# Fitting a minibinder to a GatB/YqeY domain

The surface this binder covers is a helical face of a GatB/YqeY domain-containing protein from Gemmataceae, where small and nonpolar side chains lie among charged ones. The binder has 93 residues and meets that face with helices 1 and 3. All structures and outcomes here come from prediction rather than measurement, and real binding may differ.

Target sequence: MSLHDELKNRVTAAVKGGDTLTRDALRTVLGEAQAEAVRRKTEATDEVVLAVVKKTVAGLKETIPLAKQAGRDTTQQEAELALLELLLPKSWDQETIAAALAPHRDELRAAKNDGQAMGVAMKILKSKGAVTNPEDVKVAVAATRSEHP

Starting binder: DDDDDDDDDDDDDDDDEFDEVFDSVIKLIQRVLRDREGDKITEKDEERIVERISKEIGGQFDEDDDELVMEAAKRYLEDIIEIERIAREAEEQ

Computed backbone of the complex, before any changes:
Amino acid sequence: MSLHDELKNRVTAAVKGGDTLTRDALRTVLGEAQAEAVRRKTEATDEVVLAVVKKTVAGLKETIPLAKQAGRDTTQQEAELALLELLLPKSWDQETIAAALAPHRDELRAAKNDGQAMGVAMKILKSKGAVTNPEDVKVAVAATRSEHP
Amino acid sequence: DDDDDDDDDDDDDDDDEFDEVFDSVIKLIQRVLRDREGDKITEKDEERIVERISKEIGGQFDEDDDELVMEAAKRYLEDIIEIERIAREAEEQ
Repeated sequence: MSLHDELKNRVTAAVKGGDTLTRDALRTVLGEAQAEAVRRKTEATDEVVLAVVKKTVAGLKETIPLAKQAGRDTTQQEAELALLELLLPKSWDQETIAAALAPHRDELRAAKNDGQAMGVAMKILKSKGAVTNPEDVKVAVAATRSEHP
Repeated sequence: DDDDDDDDDDDDDDDDEFDEVFDSVIKLIQRVLRDREGDKITEKDEERIVERISKEIGGQFDEDDDELVMEAAKRYLEDIIEIERIAREAEEQ
């Protein structure tokens, strides 16, 4: 079952259950996915749908703290964020990242600074198909560089 | 003042314009669905929606850009109609 089909199924369930917040949020994502598919001259593939979901999640993660700081109610945005994060592949945790980096410890320790080490680590993780966020990679790199056999 | 028309050229960001127009298309479709809540969307209704979208887009863009927005609108509308049909059939049980 594709992510596009999964989105349609979730919207259908929201319509049946009267969950107007979920319905409206996911209908918008469906529309954005179709627009992106058209711009790419492709169908609404898993890659296209994931790109739209990731962009929407990133935007919500950026705006929610700012809205809270301004004293605004963010309940709807937080619910949307939680809903969309369930569609994304799970990002690797620090332990998994560190395990993947462990065979490359010598190369990581040879790096002249943390920035160079991050670059090396990101290359390694990309080649392994990892889904990561920079803060977890940073912690795992630091742990790997300081570890002793 | 013909020069004033030349000075009104703030419109070159095609991606932003596409997104703005498509957002209005999404809102149009959502509005039609809310006005028809509880009613089945027929093939005749679908044709009316497509015509309204085409009218909304017409004259806004180059012909090529109109085609891209229309294609996206048709794909989105197709998804929505299927969702409503399935949800309505379940309620009629």

Each variant makes replacements in the binder and is compared with the baseline, the best design up to that point.

## 1. E71->V/R75->K

In helix 3, E71 and R75 rest against target V38, and R75 also touches target Q34 and hydrogen-bonds to the backbone of target T42. What do valine and lysine do here?

Prediction: The pair is computed to be unfavorable and is dropped. V71 makes no lasting contact, and K75 keeps only Q34. Reduced coverage of V38 may be the cost.

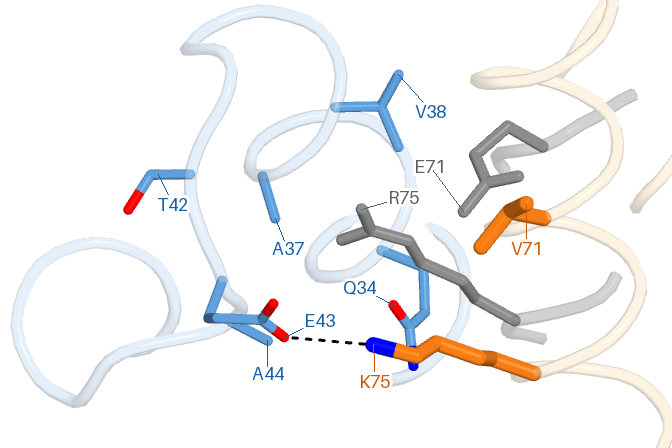
R75->K and E71->V near target Q34, V38 and T42, with old side chains gray, new ones orange and target residues blue. Throughout, dashed lines are the polar contacts of just the one model drawn; some don't hold up in repeat predictions, and the text doesn't count them.

## 2. F18->Q/F22->G/R75->Q

In helix 1, F18 lies against target A35 and R39, and F22 covers target G31 and A35. R75 reaches target Q34, V38 and T42. How do glutamines and a glycine compare?

Prediction: They are computed to be strongly unfavorable, and the baseline stands. The binder has no reliable placement. Removing both rings probably strips nonpolar cover from A35, and glycine can also weaken a helix.

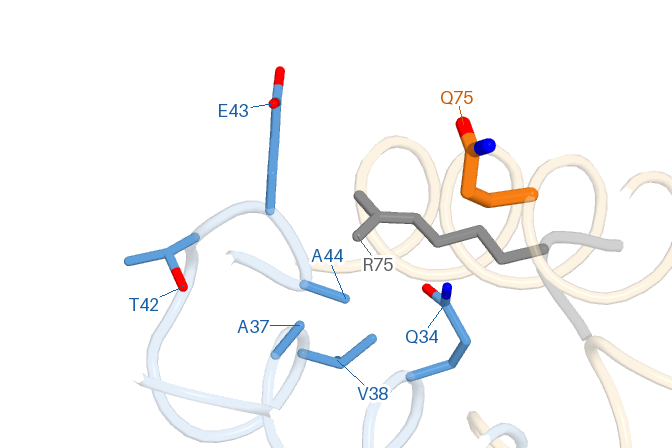
R75->Q beside target Q34, V38 and T42.

## 3. F22->W/E71->S/A87->T

F22 sits over target G31 and A35, E71 touches target V38, and A87, late in helix 3, meets target V15. What follows from a larger ring and two small hydroxyl side chains?

Prediction: The result is computed to be strongly unfavorable, so none is kept. No dependable binding arrangement emerges. Tryptophan may crowd the target helix, though the other replacements could equally be responsible.

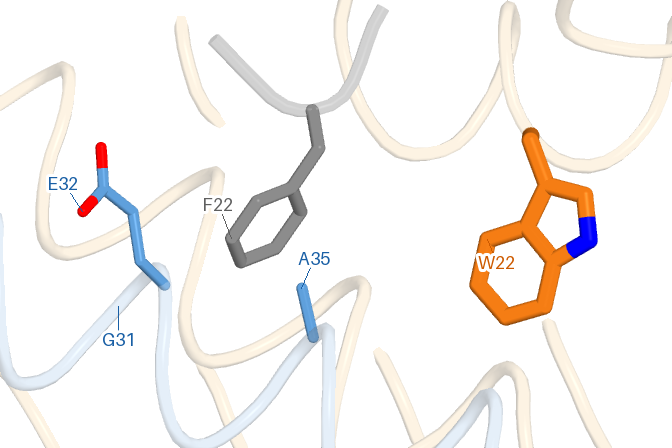
F22->W laid onto the earlier design's pose, near target G31, E32 and A35.

## 4. F18->Y/Y76->F

F18 contacts target A35 and R39, while Y76 in helix 3 lies on target L30 and G31. What happens when one ring gains a hydroxyl and the other loses one?

Prediction: The exchange is computed to be favorable and becomes the baseline. Y18 keeps its packing and adds a hydrogen bond to the A35 backbone. F76 retains L30 and G31 and also reaches target R27. Elsewhere, binder Q30 now rests on R27 and binder D79 on L30. A hydroxyl plausibly suits the backbone partner at one site, and a bare ring the nonpolar patch at the other, but their contributions cannot be separated.

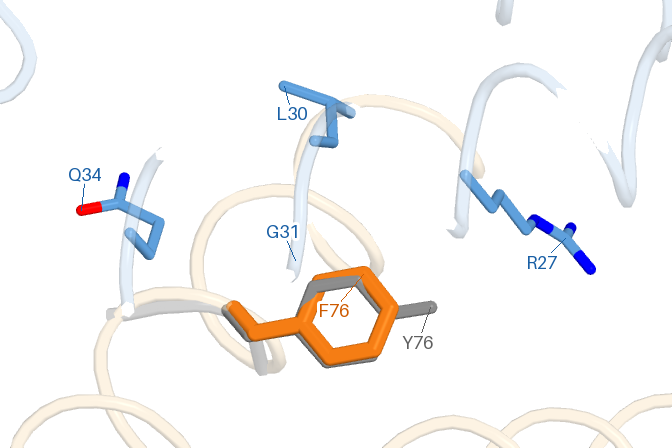
Y76->F among target R27, L30, G31 and Q34.

## 5. R34->D/R75->L

Binder R34, in helix 1, forms a salt bridge with target D24. R75 contacts target Q34, V38 and T42. What is the effect of replacing both arginines?

Prediction: This variant is computed to be unfavorable and is set aside. D34 only grazes target R27, and L75 touches just Q34. Binder Q30 trades its hydrogen bond with target T28 for one with R27, and binder E84 loses its salt bridge to R27. Putting an acid where a base paired with D24 is a likely liability.

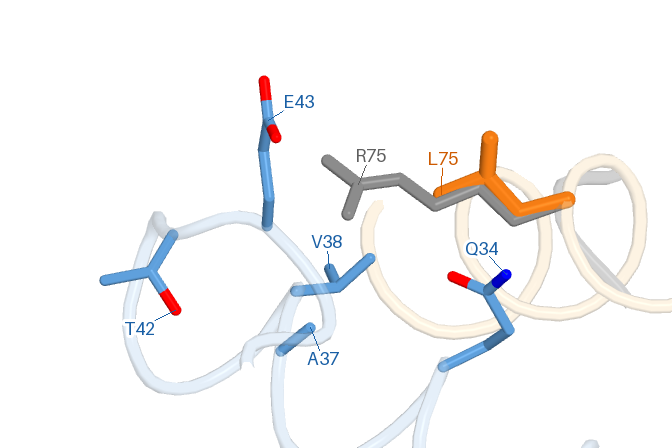
R75->L beside target Q34, V38 and T42.

## 6. Q30->L/L33->Y/E82->R

In helix 1, Q30 hydrogen-bonds to target T28 and the backbone of target D24, and L33 brushes target R27. In helix 3, E82 pairs with target K8. How does the interface respond?

Prediction: Computed to be strongly unfavorable, the set is discarded. The binder's position becomes uncertain. Leucine cannot make glutamine's side-chain hydrogen bonds, and arginine would bring a like charge toward K8; either could contribute.

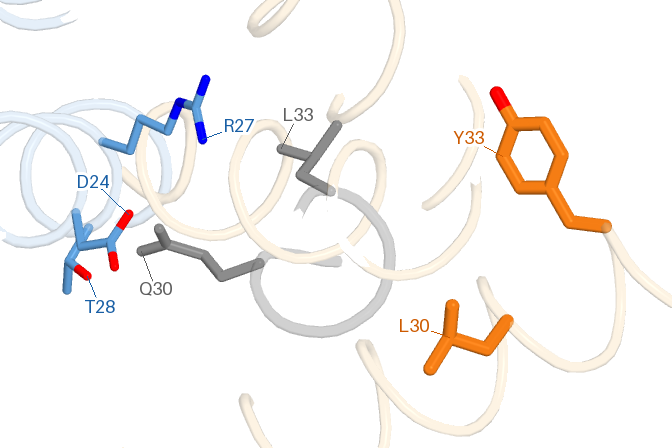
Q30->L and L33->Y laid onto the earlier design's pose, near target D24, R27 and T28.

## 7. L33->I/L68->E/A87->P

L33 lightly touches target R27, L68 in helix 3 leans on target V38, and A87 meets target V15. What do isoleucine, glutamate and proline bring?

Prediction: Together they are computed to be strongly unfavorable, leaving the baseline in place. No trustworthy complex is obtained. Proline may distort helix 3, and glutamate is probably a poorer neighbor for V38 than leucine.

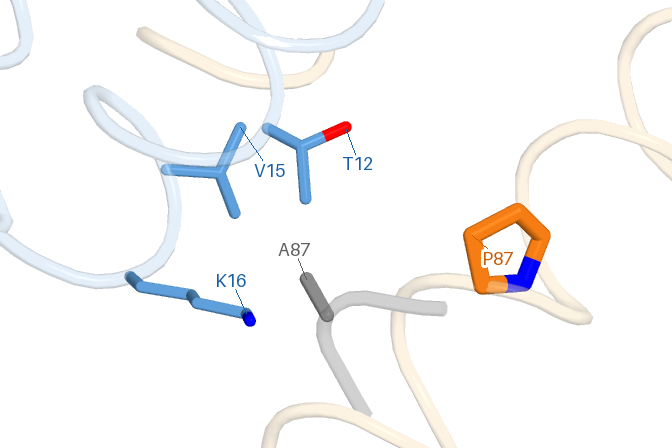
A87->P laid onto the earlier design's pose, near target T12, V15 and K16.

## 8. L33->M/E84->K

Both positions face target R27: L33 makes marginal contact, and E84 in helix 3 forms a salt bridge. How do methionine and lysine fare?

Prediction: The pair is computed to be strongly unfavorable and is not retained. The binder cannot be placed with confidence. Repulsion between K84 and R27 is a reasonable suspect, beyond the mere loss of a salt bridge, although M33 is not tested alone.

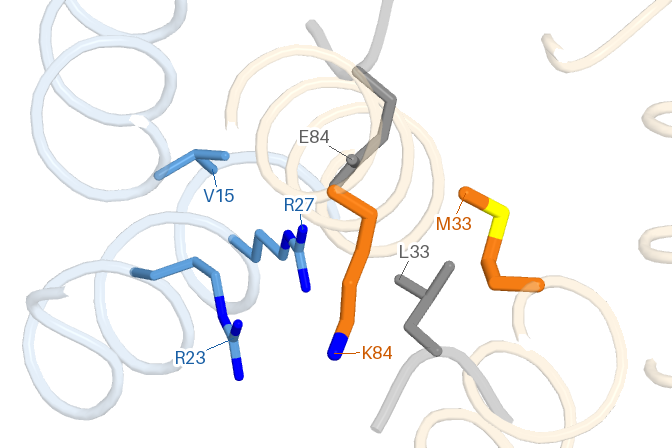
E84->K and L33->M laid onto the earlier design's pose, near target V15, R23 and R27.

## 9. L68->I/D79->P/I83->L

L68 touches target V38. Within helix 3, D79 hydrogen-bonds to target H4 and Q34, pairs with target K8 and contacts target L30. I83 nestles against target K8, V11 and T12. What changes with a proline and two swaps between isomers?

Prediction: The outcome is computed to be strongly unfavorable, and the baseline holds. The predicted docking is unreliable. Proline removes D79's polar chemistry and may kink the helix, which could mask any effect of the milder replacements.

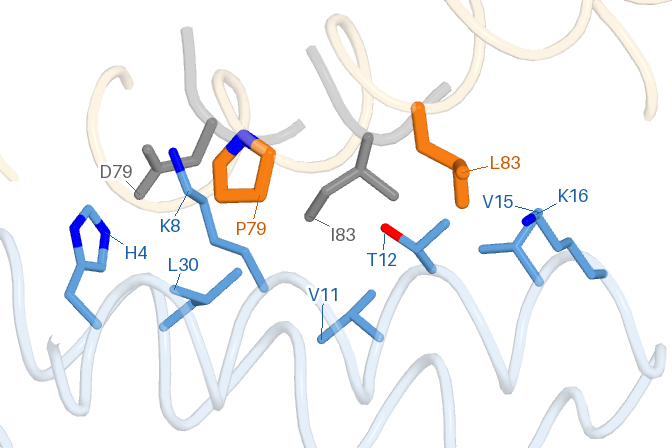
I83->L and D79->P laid onto the earlier design's pose, near target H4, K8, V11, T12 and L30.

## 10. L33->I/E82->D/I86->P

L33 skims target R27, E82 bridges to target K8, and I86 in helix 3 rests on target T12. Where does this combination lead?

Prediction: It is computed to be unfavorable and goes no further. I33 still skims R27, and D82 keeps the salt bridge while packing against K8, but P86 has no persistent partner. Binder Q30, D79 and A87 lose their packing on target R27, L30 and V15, respectively. Proline probably unsettles the end of helix 3.

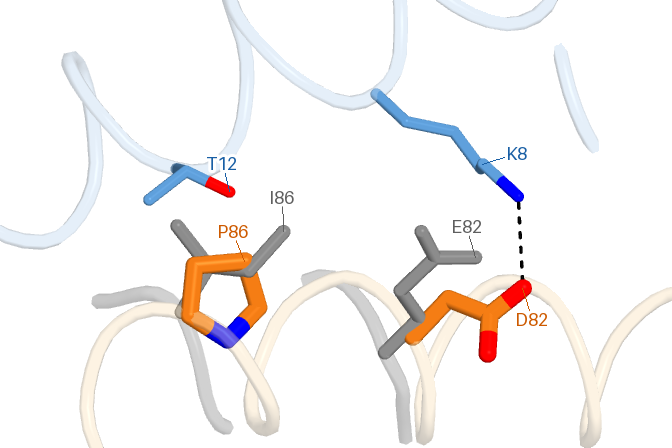
E82->D and I86->P beside target K8 and T12.

## 11. Q30->D/I83->D

Binder Q30 hydrogen-bonds to target D24 and T28 and lies against target R27. I83 covers target K8, V11 and T12. What does aspartate do at these sites?

Prediction: The two aspartates are computed to be strongly unfavorable and are left behind. No credible binding position remains. Despite the nearby basic residues, D83 would likely bury a charge against V11, and D30 may repel D24.

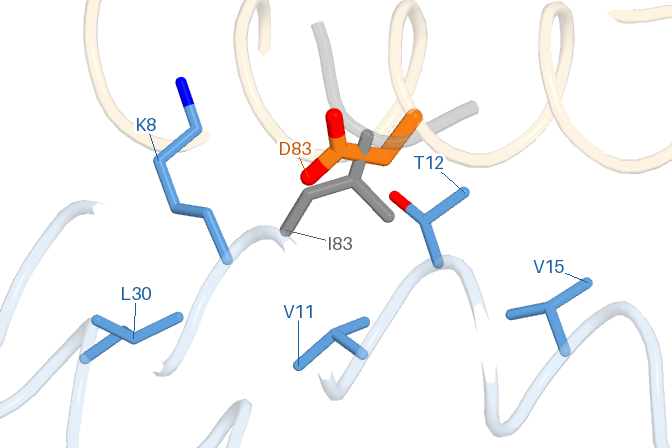
I83->D among target K8, V11, T12, V15 and L30.

## 12. F22->M/R75->L/A87->I

F22 covers target G31 and A35, R75 contacts target Q34, V38 and T42, and A87 touches target V15. How do three nonpolar, nonaromatic side chains compare?

Prediction: This set is computed to be favorable, and all three enter the baseline. I87 spans target T12 and V15, while M22 keeps only A35 and L75 only Q34. Binder D79 leaves target L30, and binder E82 and E84 lose their salt bridges to target K8 and R27.

Better filling around T12 and V15 may outweigh these losses, but no replacement is isolated. R75->L also appears in variant 5, so the opposite outcomes presumably reflect the accompanying replacements.

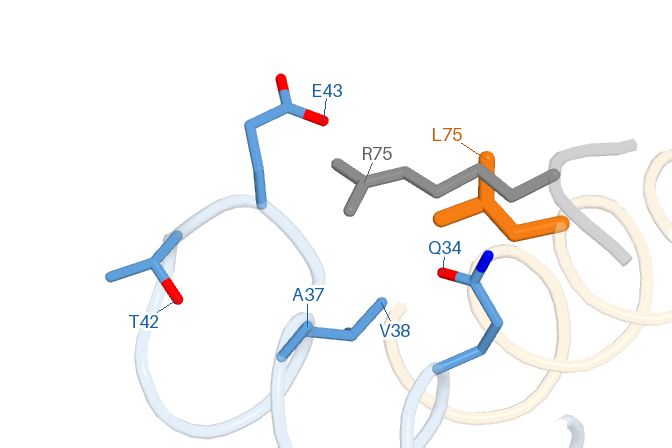
R75->L near target Q34, V38 and T42.

## 13. D23->R/R52->M/E92->A

Binder D23, in helix 1, sits near the like-charged target E32. R52 in helix 2 and E92 in helix 3 have no regular target partners. What comes of altering these charges?

Prediction: The variant is computed to be roughly neutral, so the baseline is unchanged. None of the new residues engages the target consistently. Binder D15 gains a backbone hydrogen bond to target R39, and binder E82 pairs with target K8 again. Binder Q30 loses its hydrogen bond to target D24, and binder L33 its packing on target R27. These shifts may cancel.

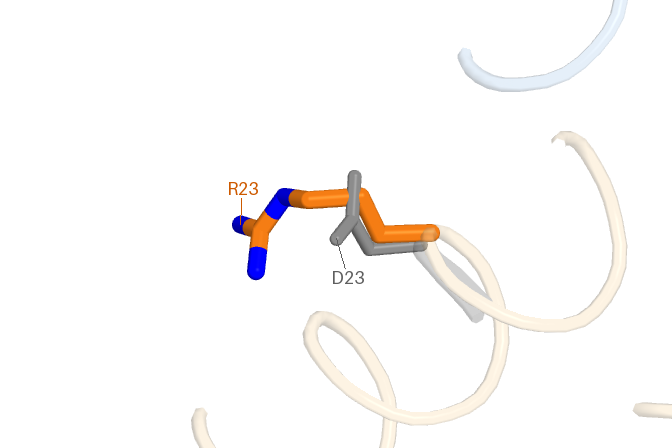
D23->R, with no target residue close enough to be drawn.

## 14. D8->T/D15->R

Binder D8 and D15 belong to the acidic loop before helix 1, and neither holds a stable target contact. What do threonine and arginine do there?

Prediction: Their effect is computed to be about neutral, and neither is adopted. T8 remains unengaged. R15 packs against target R39 but brings like charges together, so packing and repulsion may offset each other.

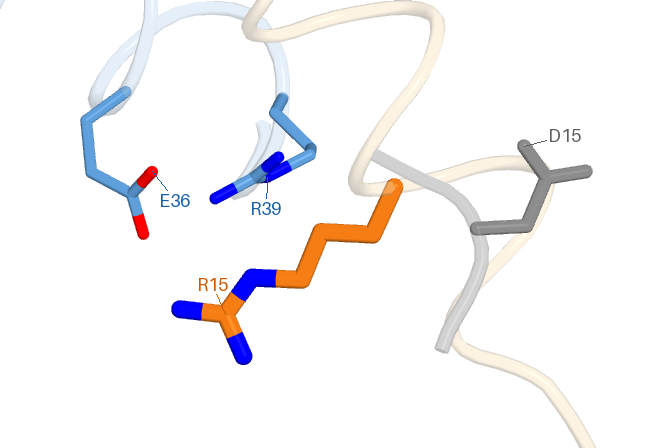
D15->R near target E36 and R39, with the old binder laid onto the new pose.

## 15. E71->Y/A72->G/L75->H

In helix 3, E71 touches target V38, A72 fits against target A35 and V38, and L75 meets target Q34. What happens when this cluster is reshaped?

Prediction: The change is computed to be strongly unfavorable and is not carried forward. The binder shifts on the target. H75 hydrogen-bonds to target Q34 and E43, but Y71 finds no steady partner and G72 hardly reaches V38. Binder Y18 moves from A35 to target V38 and K41, binder M22 picks up V38, and binder D19 loses its salt bridge to target R39. Losing alanine's snug fit may permit the slide, for which the new hydrogen bonds apparently do not compensate.

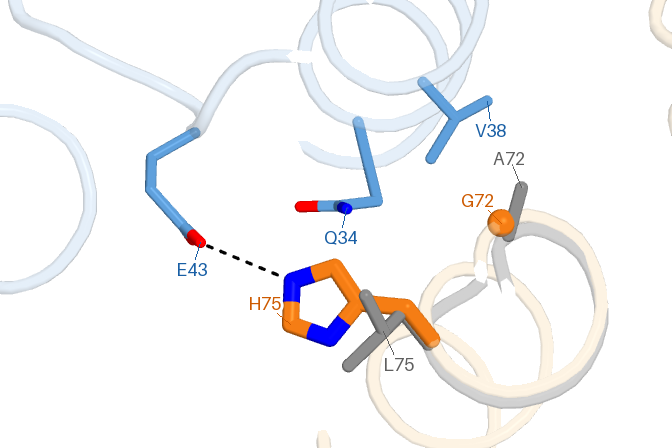
L75->H and A72->G near target Q34, V38 and E43, with the old binder laid onto the new pose.

## 16. D11->H/I87->L

Binder D11 lies in the acidic loop without a consistent target contact, and I87 rests on target T12 and V15. How do histidine and leucine compare?

Prediction: The pair is computed to be essentially neutral, and the baseline stays. H11 finds no lasting partner. L87 keeps T12 and V15 and adds target K16, suggesting that either isomer suits this patch.

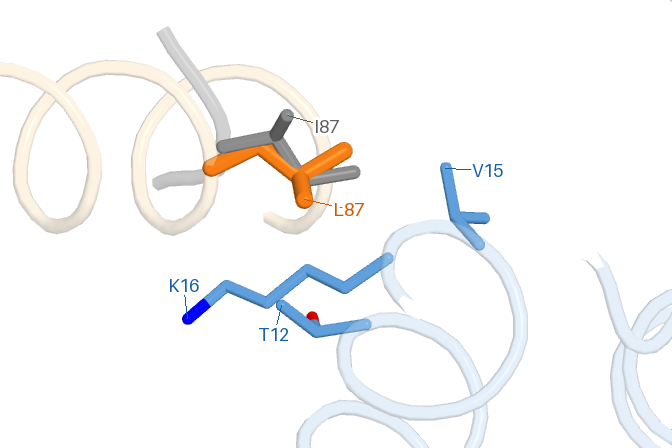
I87->L beside target T12, V15 and K16.

## What this target wants from a binder

The best design is variant 12, carrying F18->Y/F22->M/R75->L/Y76->F/A87->I. It is computed to be far more favorable than the start, with a confidently predicted interface.

Final binder: DDDDDDDDDDDDDDDDEYDEVMDSVIKLIQRVLRDREGDKITEKDEERIVERISKEIGGQFDEDDDELVMEAAKLFLEDIIEIERIIREAEEQ

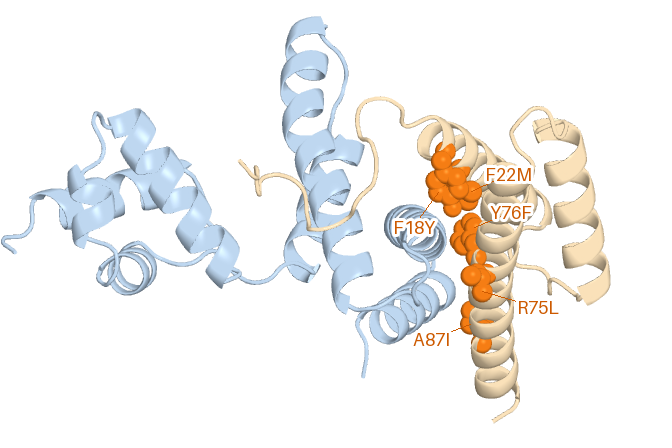
The final complex, with the target pale blue, the binder pale orange and the side chains that differ from the start as orange spheres.

The predictions favor a nonpolar strip across binder helices 1 and 3. Binder M22, L68 and A72 cover target A35 and V38, while binder I26 and F76 sit over target G31. Binder I83 covers target V11 and T12, and isoleucine or leucine at binder position 87 covers target T12 and V15.

Around that strip, they favor matched polar groups. Binder Y18 hydrogen-bonds to the target A35 backbone, binder Q30 to target D24 and T28, and binder D79 to target H4 and Q34. Salt bridges join binder D19 to target R39 and K55, binder R34 to target D24, and binder D79 to target K8.

They disfavor variants with proline or glycine in the contacting helices, acids at binder positions 30, 34, 68 or 83, or bases at binder positions 82 or 84, which face target K8 and R27. The replacements tried in the loop and away from the interface make little predicted difference. Because every variant combines replacements, these preferences for individual positions remain inferences.